# Side-chain replacements in a minibinder against RO2_1

The target was the de novo designed protein RO2_1.

Target sequence: MGSSHHHHHHSSGLVPRGSHMRLVVLIVSNDKKLIEEARKMAEKANLELITVPGSPEEAIRLAQEIAEKAPGPVKVLVLITGSADPDEKTKAKKAAEEARKWNVRVRTVTSPDEAKRWIKEFSEE

Starting binder: QSSEEIRRLQREIRRVLERLRELGVDEEMYERFERMFRRIRKSNDVWEYEQFLEALKFYLNIWEQSQ

The predicted pose of the binder on its target:
């Protein structure tokens, strides 16, 4: 019989040994089929996945905020589909550079298969 | 009817946004959510509203855990 009468409450600063990494995927896409296939892969890999109905830059900033605010260790993958004008690409590139120090990775995908490969690779890291 | 569903989703989105403000979410991040919501409100696509609500609820959960 395991003993857990002791309330071991560490409300701040403590990271469990053997790190339990929280894996989150954000998708920025209007491609409903791609999103649905990505959701199926995330479900199989036991990943959290949300869609973001904003610009790539906005999604990357949200990913950074999630990584910064979440309790405990977290990694975030941002998947982006669709074409972007040069200004949007520049903003997204700058946001991605800044987000790298927060365990945020950004990938541009053009097919459901590519999205699933990135999610699977992300889950195995 | 889709317009009724959109109005319901808009109300739910505003409730989550207000909850975030009550919890003291950073003003910069709140403004980003408001900007996204303004863009989505131009849409008649129920699915876009549903996805935004899910993203907001996810962030609310993160914020609550960080308190």
């Amino acid at each position: 019989m395991g003993s857990s009468h002791h309330h071991h409450h560490h409300s701040s600063g403590l990271v469990p040994r053997g790190s339990h990494m929280r894996l989150v995927v954000l998708i920025v896409s209007n491609d409903k089929k791609l999103i649905e296939e990505a959701r199926k892969m995330a479900e199989k890999a036991n990943l959290e996945l949300i869609t973001v109905p904003g610009s790539p830059e906005e999604a990357i900033r949200l990913a950074q905020e999630i990584a910064e605010k979440a309790p405990g260790p977290v990694k975030v993958l941002v998947l982006i589909t669709g074409s972007a004008d040069p200004d949007e690409k520049t903003k997204a590139k700058k946001a991605a550079e800044e987000a790298r120090k927060w365990n945020v990775r950004v990938r541009t995908v053009t097919s459901p298969d590519e999205a699933k490969r990135w999610i699977k690779e992300f889950s195995e890291e | 009817q889709s317009s009724e569903e959109i109005r319901r989703l808009q109300r739910e989105i505003r409730r989550v946004l207000e909850r975030l403000r009550e919890l003291g979410v950073d003003e910069e991040m709140y403004e980003r959510f408001e900007r996204m919501f303004r863009r989505i409100r131009k849409s008649n696509d129920v699915w876009e509203y549903e996805q935004f609500l899910e993203a907001l609820k996810f962030y609310l959960n993160i914020w609550e855990q960080s308190q």

All structures and outcomes here were predicted computationally, and none was tested by experiment.

## The binder's second and third helices

Round 1 made Met36→Asp and Ile40→Met in the binder's second helix, where both original residues rested against target Pro53. Predicted affinity fell sharply, and the starting design remained the incumbent. Asp36 still reached the proline but sat near the negative charge of target Glu58, while Met40 only grazed the proline. Repulsion and looser packing may both have contributed.

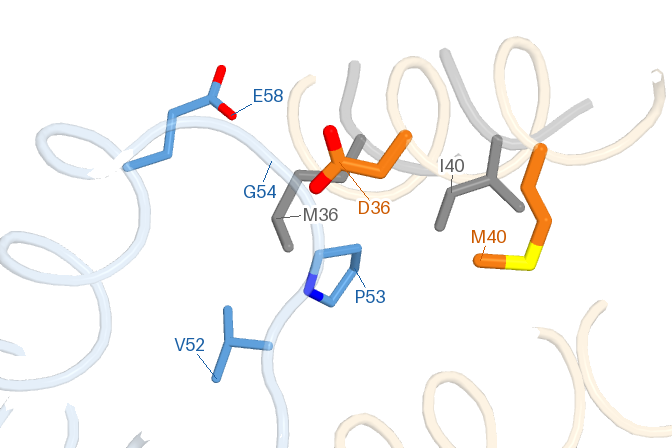
Met36→Asp and Ile40→Met near target Pro53 and Glu58, with old side chains in gray, new ones in orange and target residues in blue. Here and below, any dashes link polar atoms that lie close in one sampled model; the description keeps to bonds found in a majority of the models.

Round 2 tried Trp63→Pro in the third helix, where the tryptophan lay against target Lys69. A large fall in predicted affinity followed, and the binder could not be placed reliably. Proline lacks a backbone amide hydrogen, so it probably disturbed the helix as well as removing a broad packing surface.

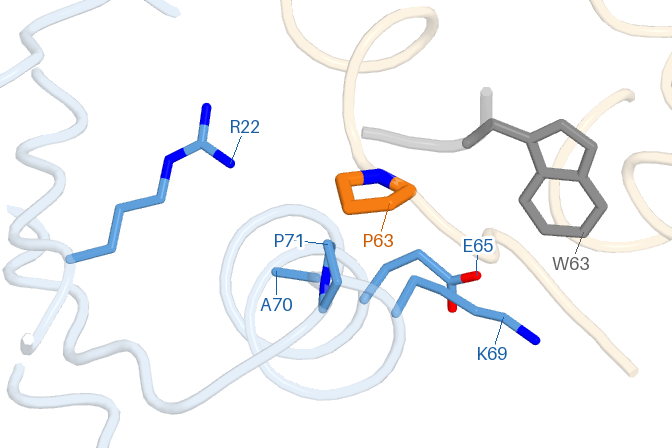
Trp63→Pro, overlaid on the earlier pose, near target Lys69, Ala70 and Pro71.

Round 3 combined Arg32→Glu and Ile62→Ala. The arginine had touched target Arg61 despite their shared charge, and the isoleucine had covered target Lys69 and Ala70. Predicted affinity fell steeply. With no dependable binding arrangement, the effects of reversing a charge and shrinking a hydrophobic group could not be separated.

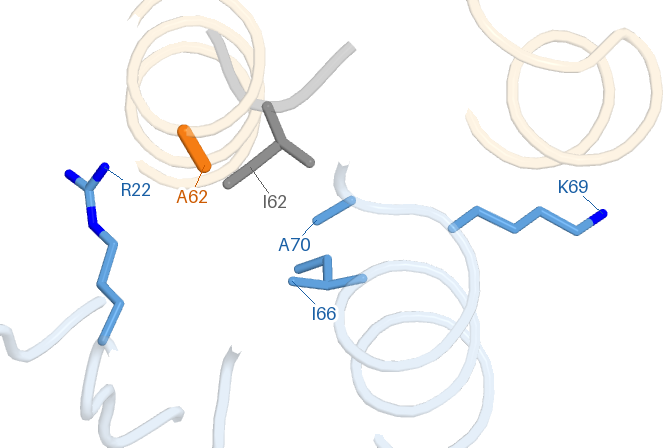
Ile62→Ala beside target Ile66, Lys69 and Ala70.

## Along the target's strands and their surroundings

Round 4 paired Glu48→Gln with Phe58→Leu. Binder Glu48 only brushed target Asn30 and Pro53, whereas the phenylalanine nestled among target Val24, Glu48, Ile50 and Ile66. Predicted affinity fell far below the incumbent's. Gln48 made no lasting contact, Leu58 kept only target Ile50, and binder Tyr59 lost its hydrogen bond to target Glu65. Leucine may have been too small for this patch, though it was not tested alone.

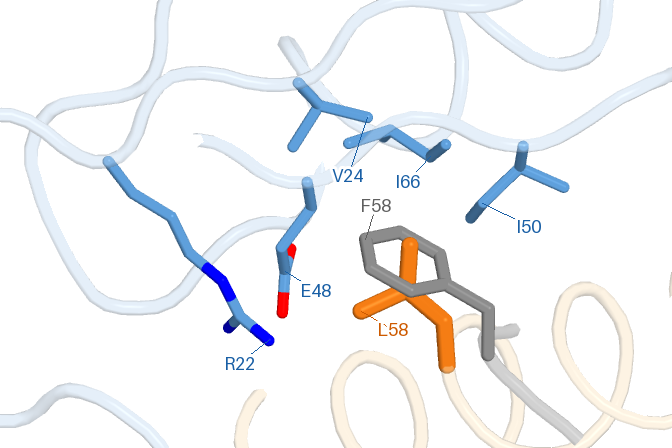
Phe58→Leu among target Val24, Glu48, Ile50 and Ile66.

In round 5, Gln51→Val replaced a side chain that lay against target Thr51 and hydrogen-bonded to it. The fall in predicted affinity was large. Valine still touched the threonine but had no polar group to offer, suggesting that the hydrogen bond mattered.

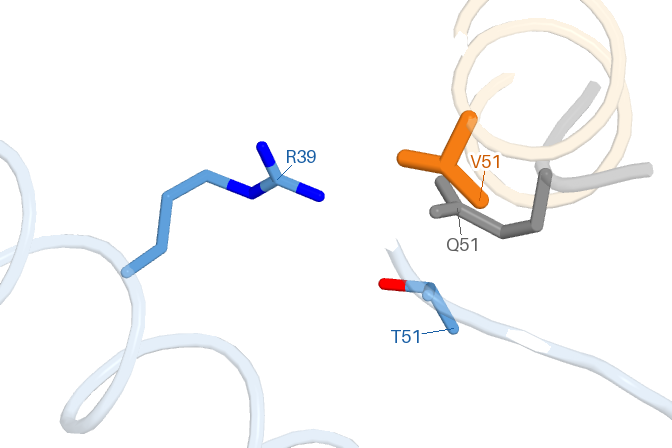
Gln51→Val beside target Arg39 and Thr51.

Round 6 made Phe58→Met, replacing the ring that met target Val24, Glu48, Ile50 and Ile66. Predicted affinity fell sharply. The binder shifted, leaving Met58 against target Leu49 and breaking the salt bridge from binder Glu54 to target Arg39. A flexible hydrophobic chain apparently could not seat the binder as the flat ring had.

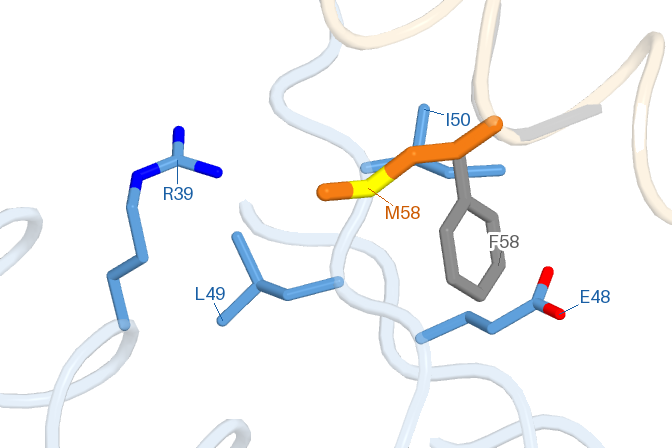
Phe58→Met near target Leu49 and Ile50, with the old binder overlaid on the new pose.

Round 7 introduced Glu48→Leu and Ser66→Ala. The glutamate had skimmed target Asn30 and Pro53, and the serine had skimmed target Lys69 and Pro71. Predicted affinity rose, and both replacements passed into the new incumbent. Leu48 scarcely reached target Pro53, while Ala66 settled against target Lys69. The added packing or the good helix-forming tendency of these residues may have helped, but neither replacement could be credited alone.

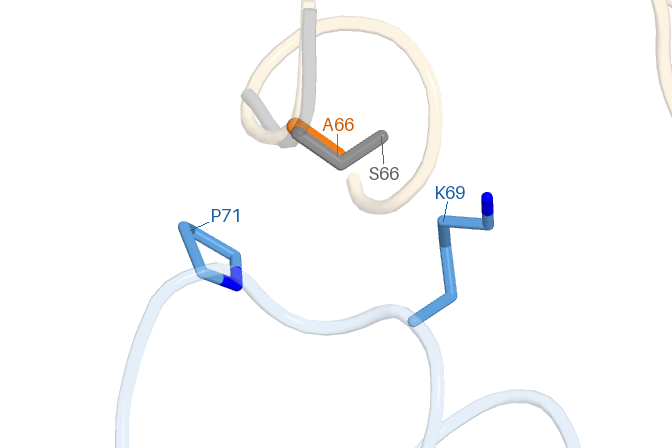
Ser66→Ala beside target Lys69 and Pro71.

Round 8 joined Phe58→Ser, at the patch around target Val24 and Ile50, with Gln65→Ala. The glutamine had hydrogen-bonded to target Arg22 and touched target Pro71. Predicted affinity fell a long way. In a shifted pose, Ser58 hydrogen-bonded to target Glu48 and the backbone of target Leu49, while Ala65 hardly reached the arginine. The new polar contacts seemingly could not make up for what the two larger side chains had supplied.

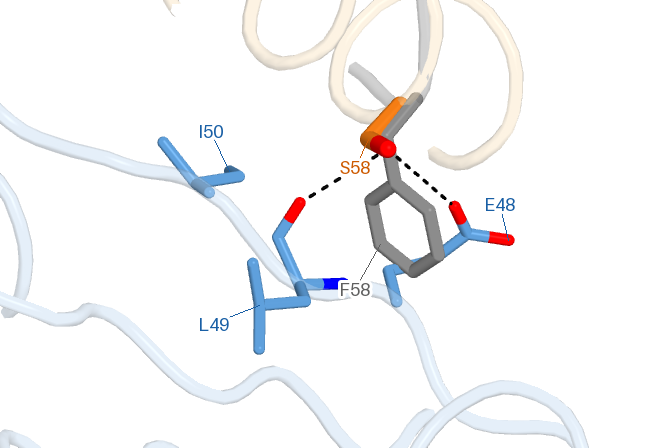
Phe58→Ser near target Glu48, Leu49 and Ile50, with the old binder overlaid on the new pose.

Round 9 made Gln51→Pro and Asn61→Leu. In this incumbent the glutamine touched target Pro53 as well as bonding to target Thr51, and the asparagine only grazed target Arg22. The pair brought a steep fall in predicted affinity. Leu61 remained marginal, and Pro51 touched the threonine without a hydrogen bond. That loss and the strain of a proline within the helix were plausible causes.

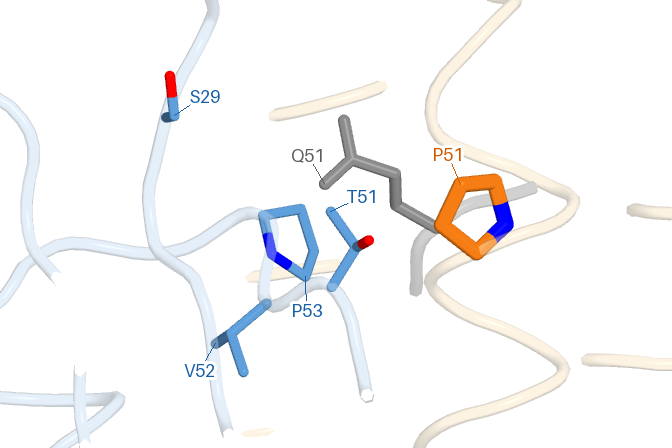
Gln51→Pro beside target Thr51 and Pro53.

## Across the target's helix and neighboring strand

Round 10 tried Arg32→Tyr where the arginine leaned on target Arg61. Predicted affinity fell. Tyr32 lay against target Glu58 and Arg61, and binder Ala66 lost touch with target Lys69. Since the replacement relieved a like-charge pairing and added local packing, the contacts did not readily explain the result.

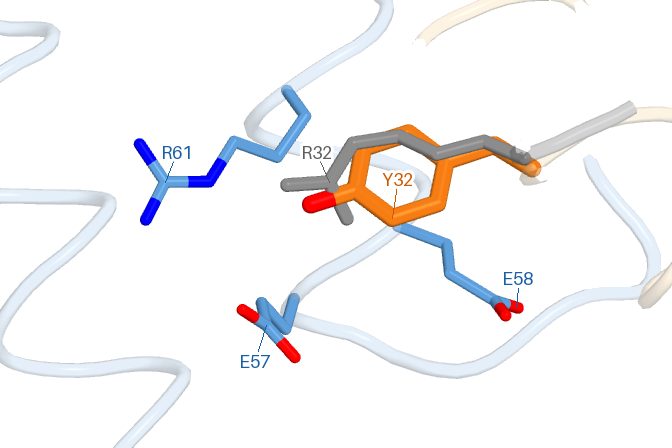
Arg32→Tyr beside target Glu58 and Arg61.

Round 11 combined Met29→Leu and Gln51→Phe. The methionine had rested on target Leu62 and Glu65, and the glutamine on target Thr51 and Pro53. Predicted affinity fell heavily. Leu29 kept only target Glu65, and Phe51 spread over target Ile35, Arg39 and Thr51 without the glutamine's hydrogen bond. Binder Tyr59 also lost its bond to target Glu65, so lost polar contacts may have outweighed the new packing.

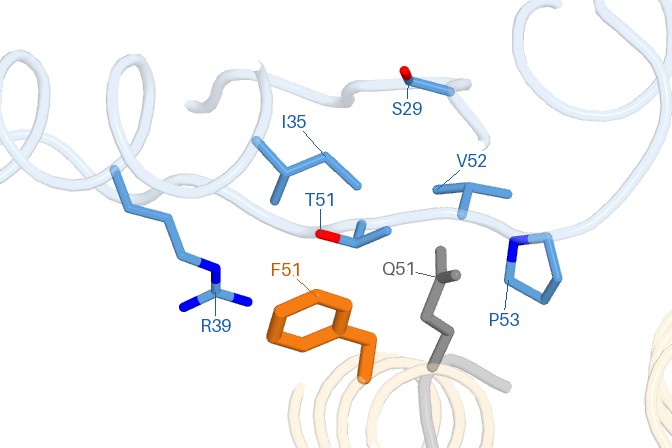
Gln51→Phe among target Ile35, Arg39 and Thr51.

Round 12 made Phe58→Ser by itself, taking the ring away from target Val24, Glu48, Ile50 and Ile66. Predicted affinity again fell sharply. Ser58 hydrogen-bonded to target Glu48, but the binder moved and lost its polar links to target Thr51 and Arg39. Like the leucine and methionine variants, this suggested that the ring anchored the surrounding interface.

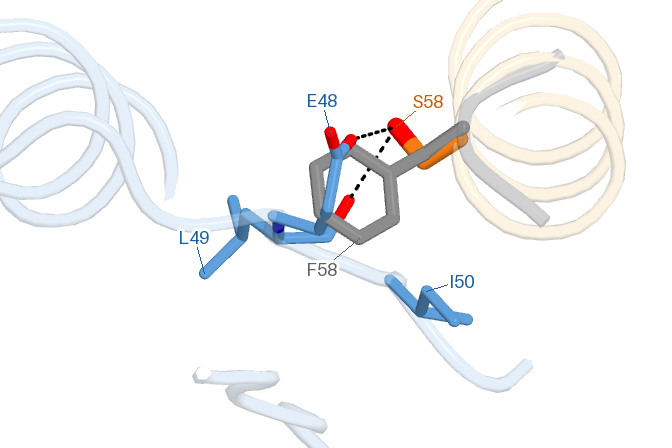
Phe58→Ser beside target Glu48 and Ile50, with the old binder superimposed on the new pose.

In round 13, Phe52→His changed a ring that sat against target Pro53. The result was a fall in predicted affinity. His52 kept that contact, though binder Ala66 parted from target Lys69. The smaller, more polar ring was probably a poorer partner for proline's nonpolar surface.

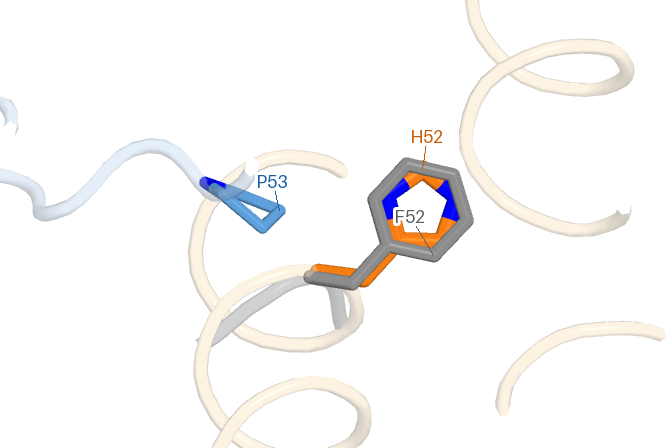
Phe52→His against target Pro53.

## Around target Glu65, Arg61 and Thr51

Round 14 made Met29→Asn where the methionine touched target Leu62 and Glu65. Predicted affinity rose, making this variant the incumbent. Asn29 gave up the leucine but hydrogen-bonded to the glutamate. Binder Asp26 no longer sat close to that same negative charge, and binder Arg32 gained contact with target Glu58. A neutral hydrogen-bond donor likely suited this acidic spot better than a hydrophobic chain.

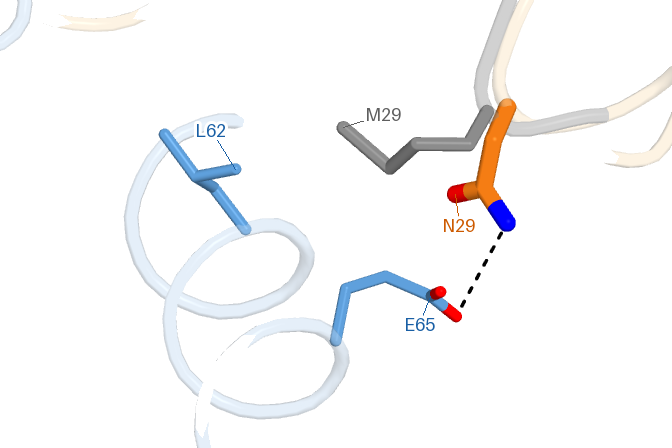
Met29→Asn beside target Leu62 and Glu65.

Round 15 tried Tyr59→Phe. The tyrosine had lain against target Leu62 and Glu65, hydrogen-bonding to the latter. Predicted affinity fell. Phe59 touched target Leu62 and Ile66 but left the glutamate, which binder Asp26 approached once more. The hydroxyl therefore appeared to add something beyond the ring's packing.

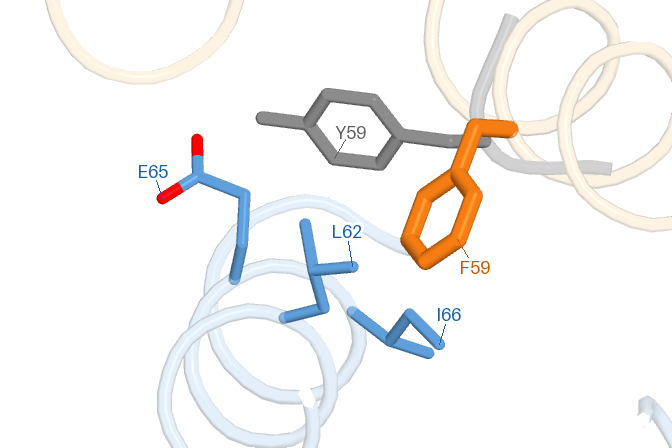
Tyr59→Phe among target Leu62, Glu65 and Ile66.

Round 16 paired Tyr59→Glu, facing target Leu62 and Glu65, with Gln65→Tyr, facing target Arg22 and Pro71. There was a large fall in predicted affinity, and no trustworthy pose emerged. Repulsion between binder Glu59 and target Glu65 was a possible cause, though the other replacement could also have contributed.

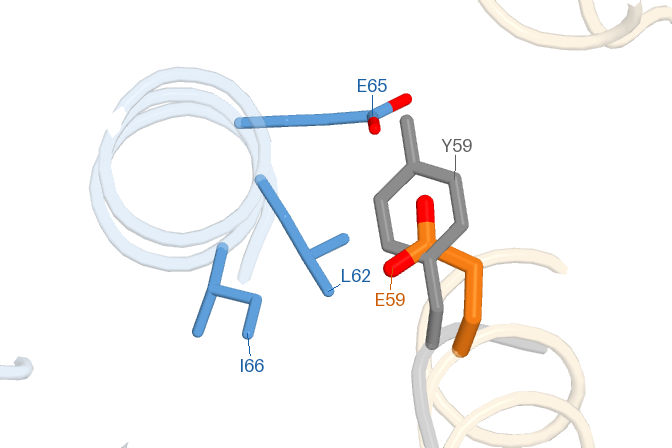
Tyr59→Glu near target Leu62, Glu65 and Ile66.

Round 17 made Arg32→Lys and Gln51→Glu. The arginine had met target Glu58 and Arg61, and the glutamine had bonded to target Thr51 and touched target Pro53. Predicted affinity fell steeply. Lys32 only brushed target Arg61. Glu51 kept the hydrogen bond and formed a salt bridge with target Arg39, while binder Glu54 lost both its own bridge to that arginine and its contact with target Ile50. Competition between the glutamates, reduced packing at binder position 32, or both may have been responsible.

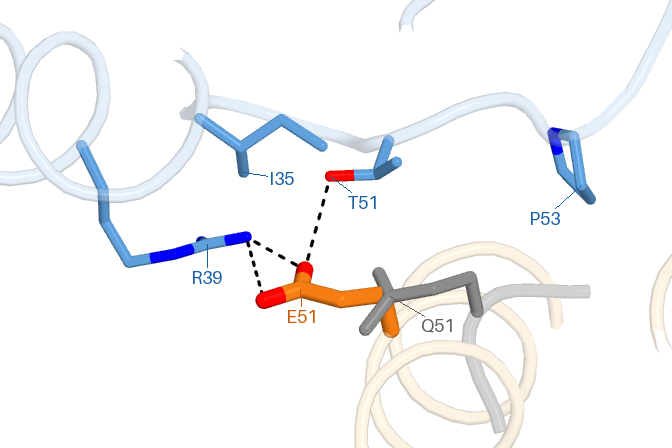
Gln51→Glu beside target Arg39, Thr51 and Pro53.

## The whole interface

The best design was the incumbent from round 14, carrying Met29→Asn, Glu48→Leu and Ser66→Ala. Its predicted affinity had risen far above that of the starting binder, and its interface was modelled with confidence.

Final binder: QSSEEIRRLQREIRRVLERLRELGVDEENYERFERMFRRIRKSNDVWLYEQFLEALKFYLNIWEQAQ

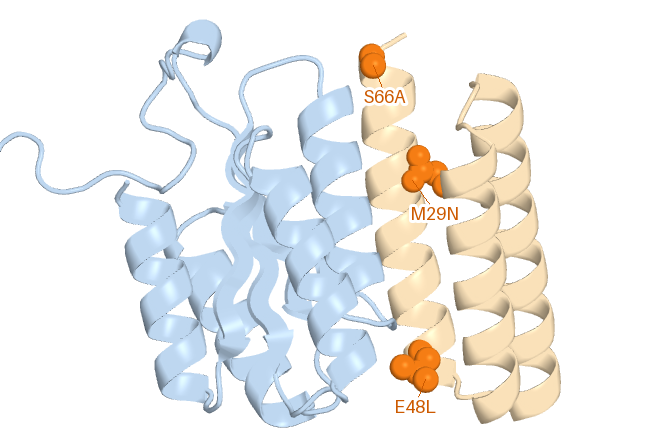
The final complex, with the target in pale blue, the binder in pale orange and side chains that differ from the start as orange spheres.

The predictions favored aromatic packing from the binder's third helix. Position 58 preferred phenylalanine against target Val24, Ile50 and Ile66, and position 52 preferred it to histidine against target Pro53. Around these rings, uncharged hydrogen-bonding groups did best: binder Gln51 for target Thr51, and binder Asn29 and Tyr59 for target Glu65. At the margins, binder Leu48 and Ala66 were favored as a pair, and no variant that replaced binder Arg32 improved.

The best design also kept binder Met36, Ile40, Ile62 and Gln65, whose individual roles were not isolated, and Trp63, which was tested only against proline. Binder Phe33 and Trp47 supplied further packing, and binder Arg39 and Glu54 formed salt bridges with target Glu58 and Arg39, respectively, though none of these was varied.

The predictions argued against proline in the third helix, smaller or more flexible side chains at binder position 58, and, less certainly, new acidic residues facing target Glu58 or Glu65 or competing for target Arg39. They favored keeping the contacts of binder Phe58 and Gln51 intact over trading them for new ones.